Client: Which surface does this nanobody cover on the sulfur carrier protein ThiS, from an uncultured Bilophila species?

The target sequence is MPDPETPVPRDGRFLVDGQPHEAFMNITVNGEITVCSEGATLLDLILRLGLSPEKIVVERNRDIVPAGTFAETALQDGDSLELLQFVGGG

The starting nanobody is QVQLQESGGGLVQAGGSLRLSCAASGGIDSSYAMGWFRQAPGKEREFVAASAGGFVRPYYADSVRGRFTISRDNAKNTVYLEMNSLKPEDTAVYYCAATKVFFVTPNDPDDYNFWGQGTQVTVSS

Predicted complex (target, then binder):
């Protein structure tokens, strides 16, 4: 079985130079650096922030994230997110 | 029950060095962000340094960058703050803080759930 060295992990996680790589990543949310677990989704972030997924527009790395896809949108190290909440009439 | 205990504070002359330690107990491990904040009399608590998520690159306030170094020993569940080239304006109570990493802004004290009781650092001229 050829598995003496696996330099590239699945989903962007990897060992670097034989050192353990923590299961955390840095993202930027509306200009603020945020540390989160690898495998976190955009929906996880939205709910953590107390926002309503139906009432926001998300730009990820300069691309609009389609509504309804937030749970399938896995965050990656270095992602830059801009979250804009619609002002509801109440 | 998570508990944080700071030590290593004291009186030091300007230009001197101190090393603060913060020992964690009650289930803190490498899944926790740990950091240092400080509060001088009459001032708001301010961020000093953080080690978010174990081996993630550390974060520093601009006022201490290049003079202070945060490090972490996960085997001892202890975070350290090495303070060099100390100035009178570094005089403050230094607090250790920790929180489990889920979504954490390392320099935001409101994201930290656990706090130590503080250790006094006094830098005389």

Consultant: It covers the strands bearing Phe24, Asn26 and Ile33 through Cys36, plus the helix bearing Asp44, Leu45 and Arg48, using CDR2 and CDR3. Numbering is sequential along each chain, without an antibody scheme. All structures and binding outcomes here are computed, not measured.

Client: Suppose the nanobody carries p.Pro58Thr. Does it become a poorer binder?

Consultant: Yes, a predicted poorer one, with no reliable pose. Pro58 makes no lasting target contact, so its rigid ring may instead help shape CDR2.

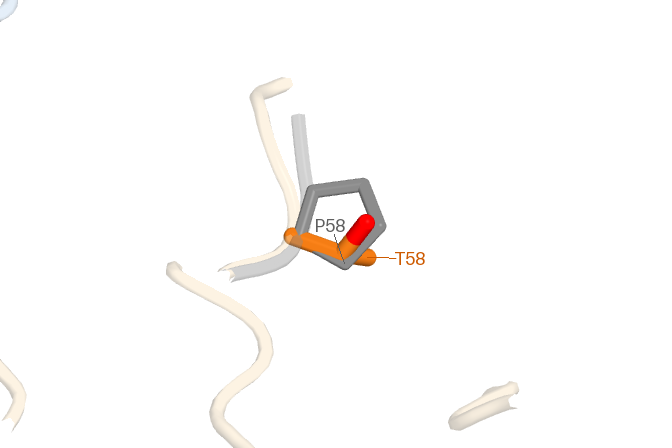
The p.Pro58Thr mutation overlaid on the earlier pose, with old side chain gray, new orange, and no target residue (blue elsewhere) near enough to draw. Each close-up shows one of several predicted models, with close polar atoms joined by dashes; the text follows the consensus of the predictions, so the two can differ.

Client: Give a verdict on p.Val101Ile with p.Asp108Asn: tighter, looser or the same?

Consultant: Tighter, as predicted. In CDR3, Val101 rests against the target's Phe24, Val35 and Cys36; Ile101 keeps Phe24 and Val35, a hydrophobic patch suited to its branched chain. Position 108 stays off the target. Neither mutation can be credited separately, and both enter the template, our running best.

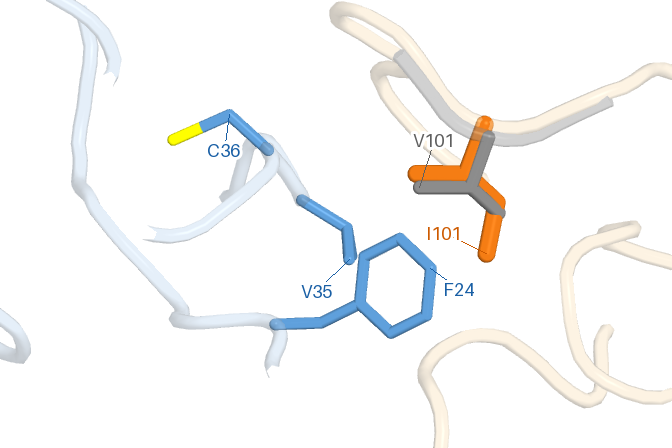
The p.Val101Ile mutation near target Phe24, Val35 and Cys36, with the old binder overlaid on the new pose.

Client: Would p.Asn107Ser disrupt binding?

Consultant: No, it enhances predicted binding and joins the template. Asn107 in CDR3 grazes the target's Glu32, while the smaller serine makes no lasting contact. That hardly explains the gain.

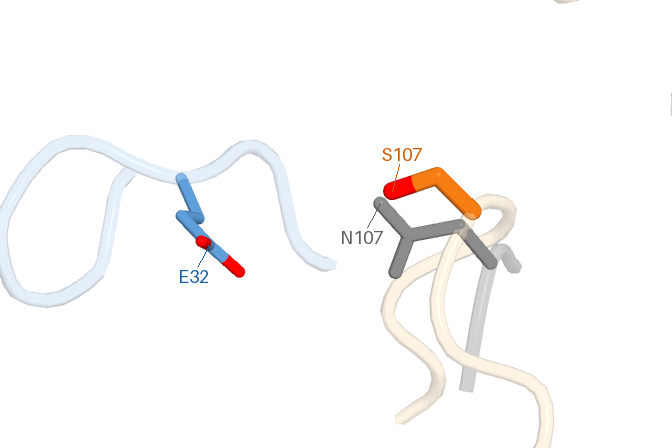
The p.Asn107Ser mutation near target Glu32.

Client: Suppose we add p.Asp29Tyr. Is the binder poorer?

Consultant: Yes, far poorer in prediction, with no dependable pose. Asp29 has no steady target contact; perhaps CDR1 cannot accommodate a bulky ring in place of this small acid.

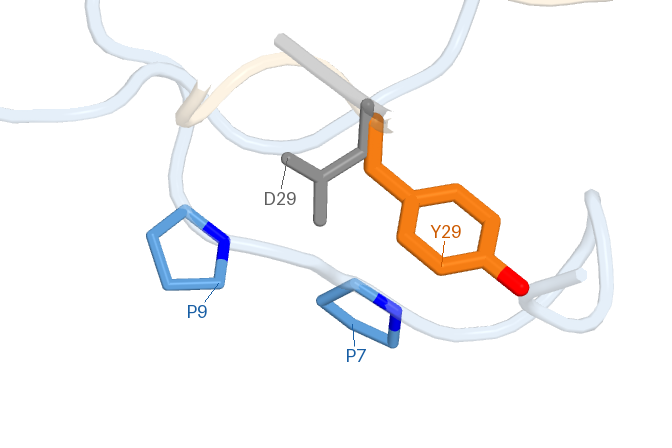
The p.Asp29Tyr mutation near target Pro7 and Pro9.

Client: Your verdict on p.Tyr59Ala?

Consultant: Looser, by prediction. Tyr59 in CDR2 hydrogen-bonds to the target's Asn26 and leans on Val35; alanine does neither. The pose shifts, bringing binder Ala52 against Val35 and Val56 against Phe24, apparently without compensating.

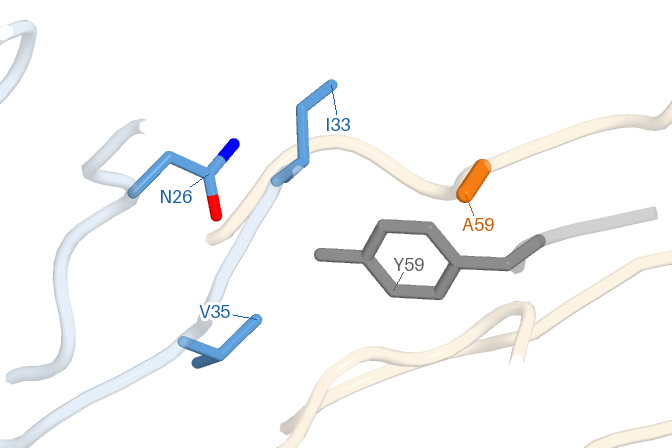
The p.Tyr59Ala mutation near target Asn26, Ile33 and Val35.

Client: Would p.Arg57Asn disrupt binding?

Consultant: No, predicted binding looks undisturbed. Arg57 in CDR2 only brushes the target's Asn26, so losing that touch probably costs little. The template keeps arginine.

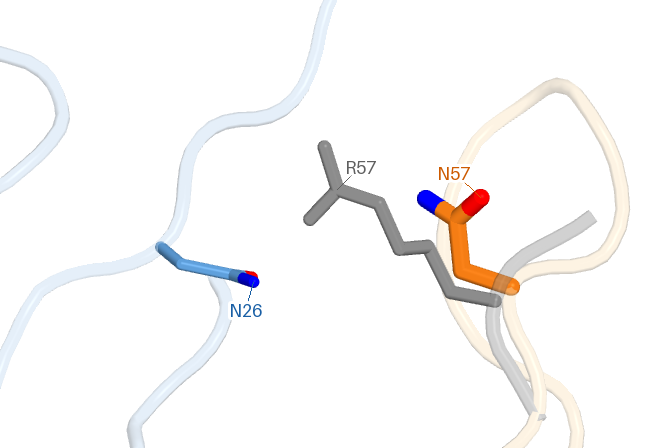
The p.Arg57Asn mutation near target Asn26.

Client: Suppose p.Ser30Thr and p.Ile101Phe are both present. A poorer binder?

Consultant: Yes, a much poorer one is predicted, and its placement is uncertain. Ser30 in CDR1 skims the target's Phe24, while Ile101 sits against Phe24 and Val35. Both replacements add bulk and could crowd that patch, but this trial cannot separate them.

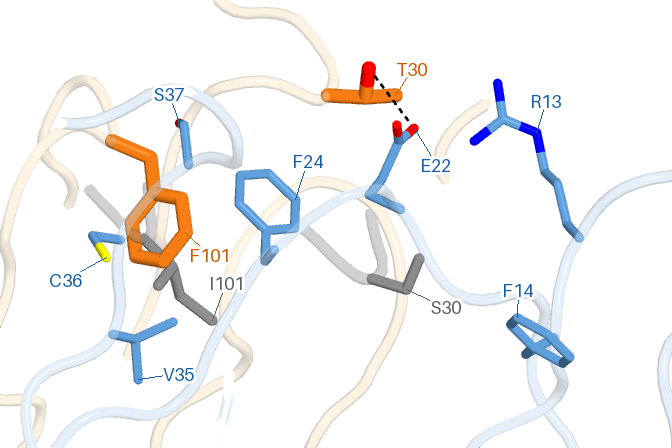
The p.Ser30Thr and p.Ile101Phe mutations near target Glu22, Phe24, Val35 and Cys36.

Client: Tighter, looser or the same with p.Tyr59Asn?

Consultant: Predicted looser. Asn59 touches the target's Ile33 but lacks tyrosine's Asn26 hydrogen bond and Val35 contact. In the shifted pose, binder Ala52 meets Val35 and Ser107 hydrogen-bonds to Glu32. Together with alanine, this suggests the position needs tyrosine's reach and ring; polarity alone seems insufficient.

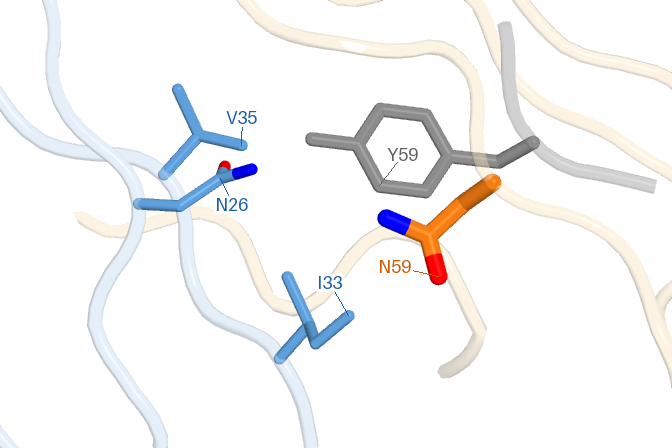
The p.Tyr59Asn mutation near target Asn26, Ile33 and Val35.

Client: Does p.Ile101Asn disrupt binding?

Consultant: Yes, predicted binding is severely disrupted, and no convincing pose emerges. Asparagine is near isoleucine's size, but its polar amide probably suits the target's greasy Phe24 and Val35 poorly.

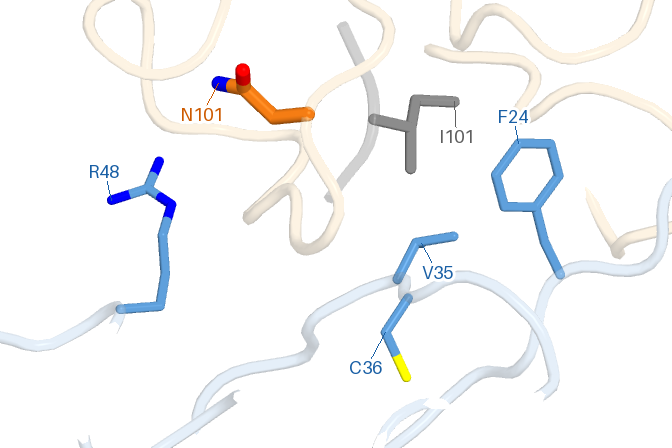
The p.Ile101Asn mutation near target Phe24, Val35, Cys36 and Arg48.

Client: Suppose we introduce p.Thr99Val. Does binding suffer?

Consultant: No, predicted binding improves, and this becomes the template. Neither residue holds a target contact, yet binder Ala52 now settles against Val35, Val56 against Phe24, and Tyr59 against Asn26. Swapping a hydroxyl for a methyl at the base of CDR3 may help position the loops.

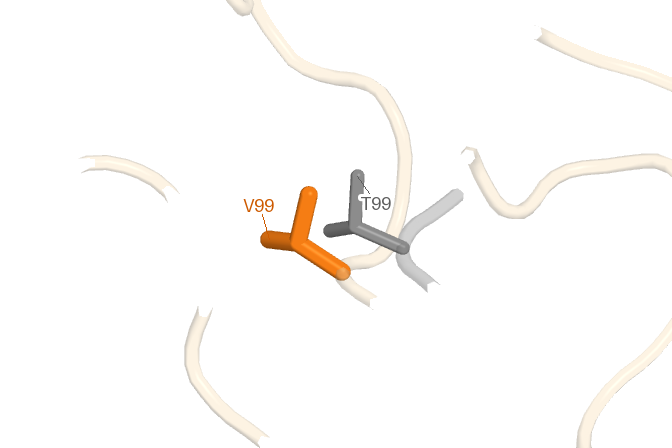
The p.Thr99Val mutation, with no target residue near enough to draw.

Client: What is the verdict on p.Ser31Tyr with p.Ile101Arg?

Consultant: Far looser in prediction, without a trustworthy pose. Ser31 in CDR1 lightly touches the target's Glu22 and Phe24, where tyrosine may be too large. Arginine would bring charge to the hydrophobic patch that Ile101 covers. Either could be responsible.

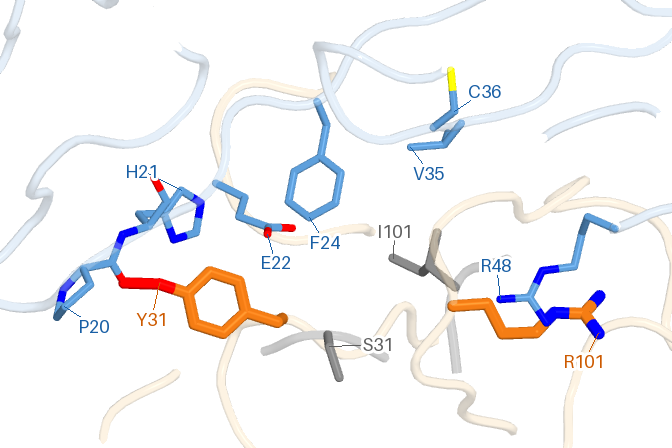
The p.Ser31Tyr and p.Ile101Arg mutations near target Glu22, Phe24, Val35 and Cys36.

Client: Would p.Ser31Arg disrupt binding?

Consultant: Yes, predicted binding weakens. Arginine lies against the target's Glu22, which serine only grazes, but no salt bridge appears despite their opposite charges. Binder Tyr59 also stops packing against Asn26.

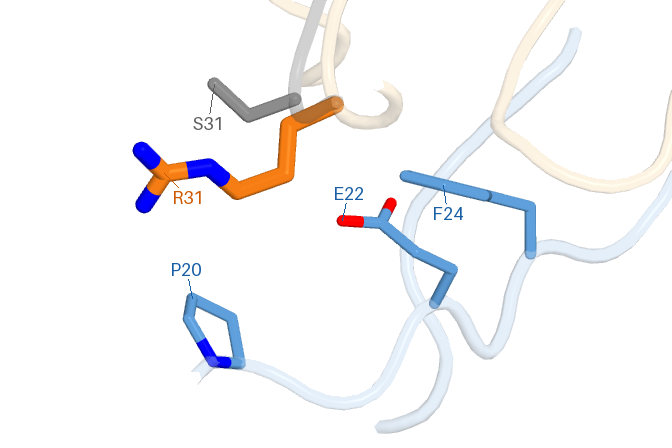
The p.Ser31Arg mutation near target Pro20, Glu22 and Phe24.

Client: Suppose we combine p.Phe102Glu and p.Phe103Tyr. Is the binder poorer?

Consultant: Yes, far poorer by prediction, with no reliable placement. In CDR3, Phe102 lies along the target's Arg48 and hydrogen-bonds to it through its backbone. Phe103 nestles among Ile27, Thr34, Cys36, Ala40, Asp44, Leu45, Arg48 and Leu75, its backbone bonding to Val35's. Glutamate removes one ring, and tyrosine may force a hydroxyl into a largely hydrophobic pocket; their effects cannot be separated.

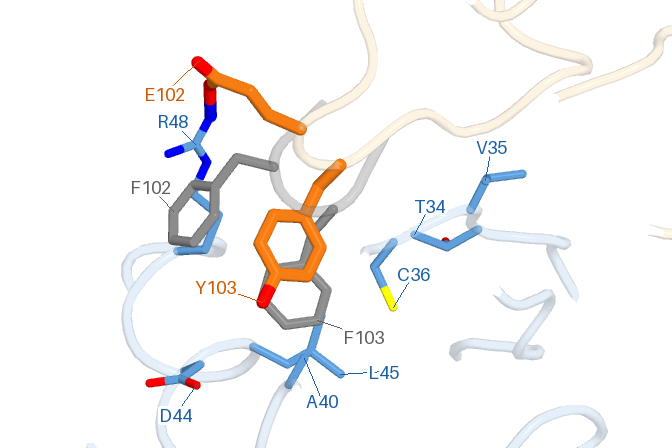
The p.Phe102Glu and p.Phe103Tyr mutations near target Cys36, Asp44, Leu45 and Arg48.

Client: Your verdict on p.Lys100Arg?

Consultant: Looser, as modelled. Neither side chain steadily touches the target, but CDR3 seems to resettle. The target's Arg48 gains a salt bridge with binder Asp111 and trades Phe102's backbone hydrogen bond for Phe103's. Phe103 loses its backbone bond to Val35, and Val56 leaves Phe24, which may outweigh the gains.

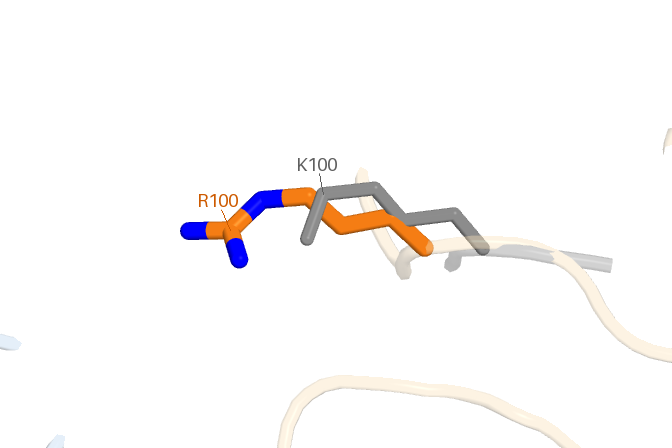
The p.Lys100Arg mutation, with no target residue near enough to draw.

Client: Would p.Ser31Thr disrupt binding?

Consultant: Yes, weaker binding is expected. Like arginine, threonine presses against the target's Glu22, where serine makes only a glancing contact. Every larger residue tried here accompanies a decline, suggesting limited room.

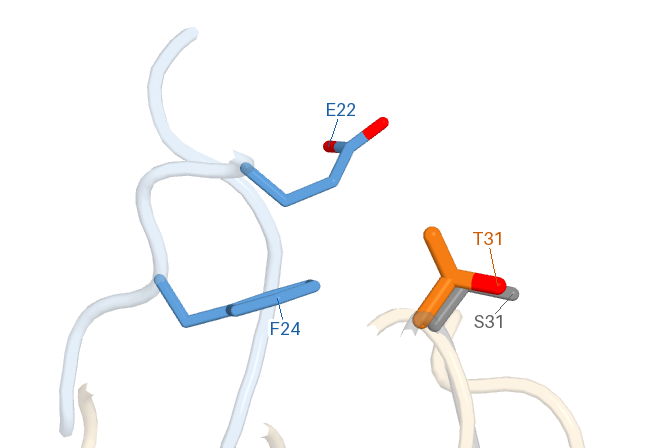
The p.Ser31Thr mutation near target Glu22 and Phe24.

Client: Suppose p.Phe55Leu is present. A poorer binder?

Consultant: No, it is predicted to be about as good. Phe55 in CDR2 rests on the target's Leu15 and His21, and leucine gives up both, so those contacts seem dispensable. The template keeps phenylalanine.

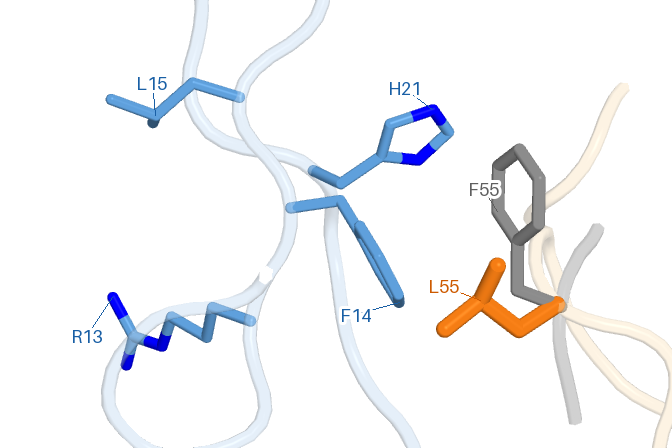
The p.Phe55Leu mutation near target Leu15 and His21.

Client: Tighter, looser or the same for p.Pro58Thr with p.Asp110Asn?

Consultant: Predicted looser. Neither position holds a target contact before or after. Binder Arg57 gains a hydrogen bond to Phe24's backbone and packs against Met25 and Asn26, but Val56 leaves Phe24 and Thr105 loses its bond to Ile33's backbone. The proline mutation also fares worse alone, making it a plausible cause, though p.Asp110Asn may contribute.

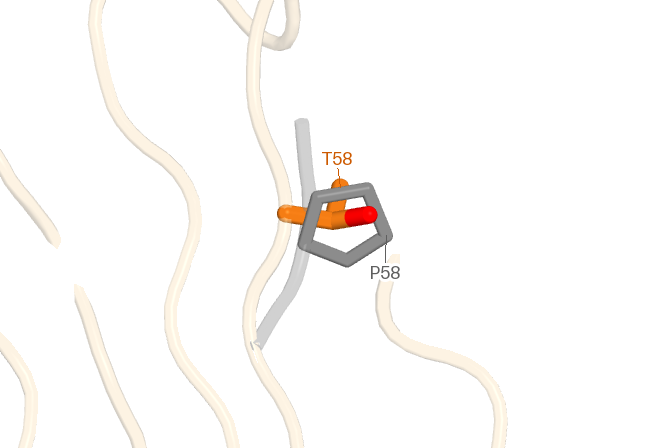
The p.Pro58Thr mutation, with no target residue near enough to draw.

Client: Which design is best overall?

Consultant: The template carrying p.Thr99Val, p.Val101Ile, p.Asn107Ser and p.Asp108Asn. Its predicted binding is far better than the starting design's, with moderate confidence in the interface.

Its sequence is QVQLQESGGGLVQAGGSLRLSCAASGGIDSSYAMGWFRQAPGKEREFVAASAGGFVRPYYADSVRGRFTISRDNAKNTVYLEMNSLKPEDTAVYYCAAVKIFFVTPSNPDDYNFWGQGTQVTVSS

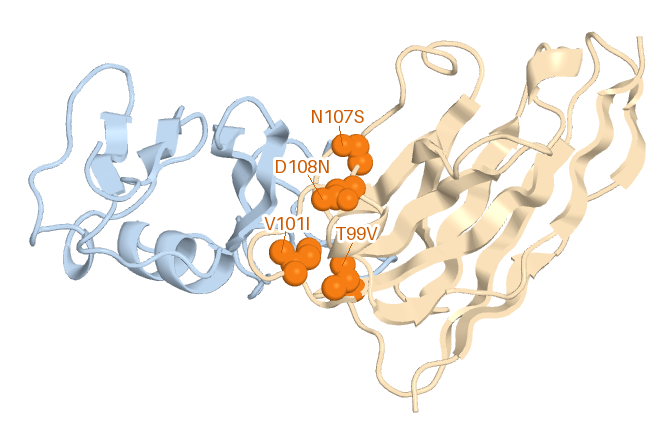
The final complex, with target pale blue, binder pale orange, and side chains differing from the start as orange spheres.

Client: What does this target want from a binder?

Consultant: The predictions favor a hydrophobic CDR3: Phe103 in the pocket between strand and helix, Phe102 along the target's Arg48, and branched, nonpolar Ile101 over Phe24 and Val35. Binder Phe103 and Val104 bond to Val35's backbone, Thr105 hydrogen-bonds to Ile33 and Thr34, and Pro106 covers Ile33 and Val35. In CDR2, Tyr59 supplies a ring and a hydrogen bond to Asn26, supported by Ala52 and Val56, while positions 55 and 57 tolerate the changes tried.

Away from direct contact, the predictions favor Val99 and Ser107, and keeping Asp29, Pro58 and Lys100. They argue against polarity at binder position 101, shortening Tyr59, enlarging Ser31, and making both CDR3 phenylalanines more polar together.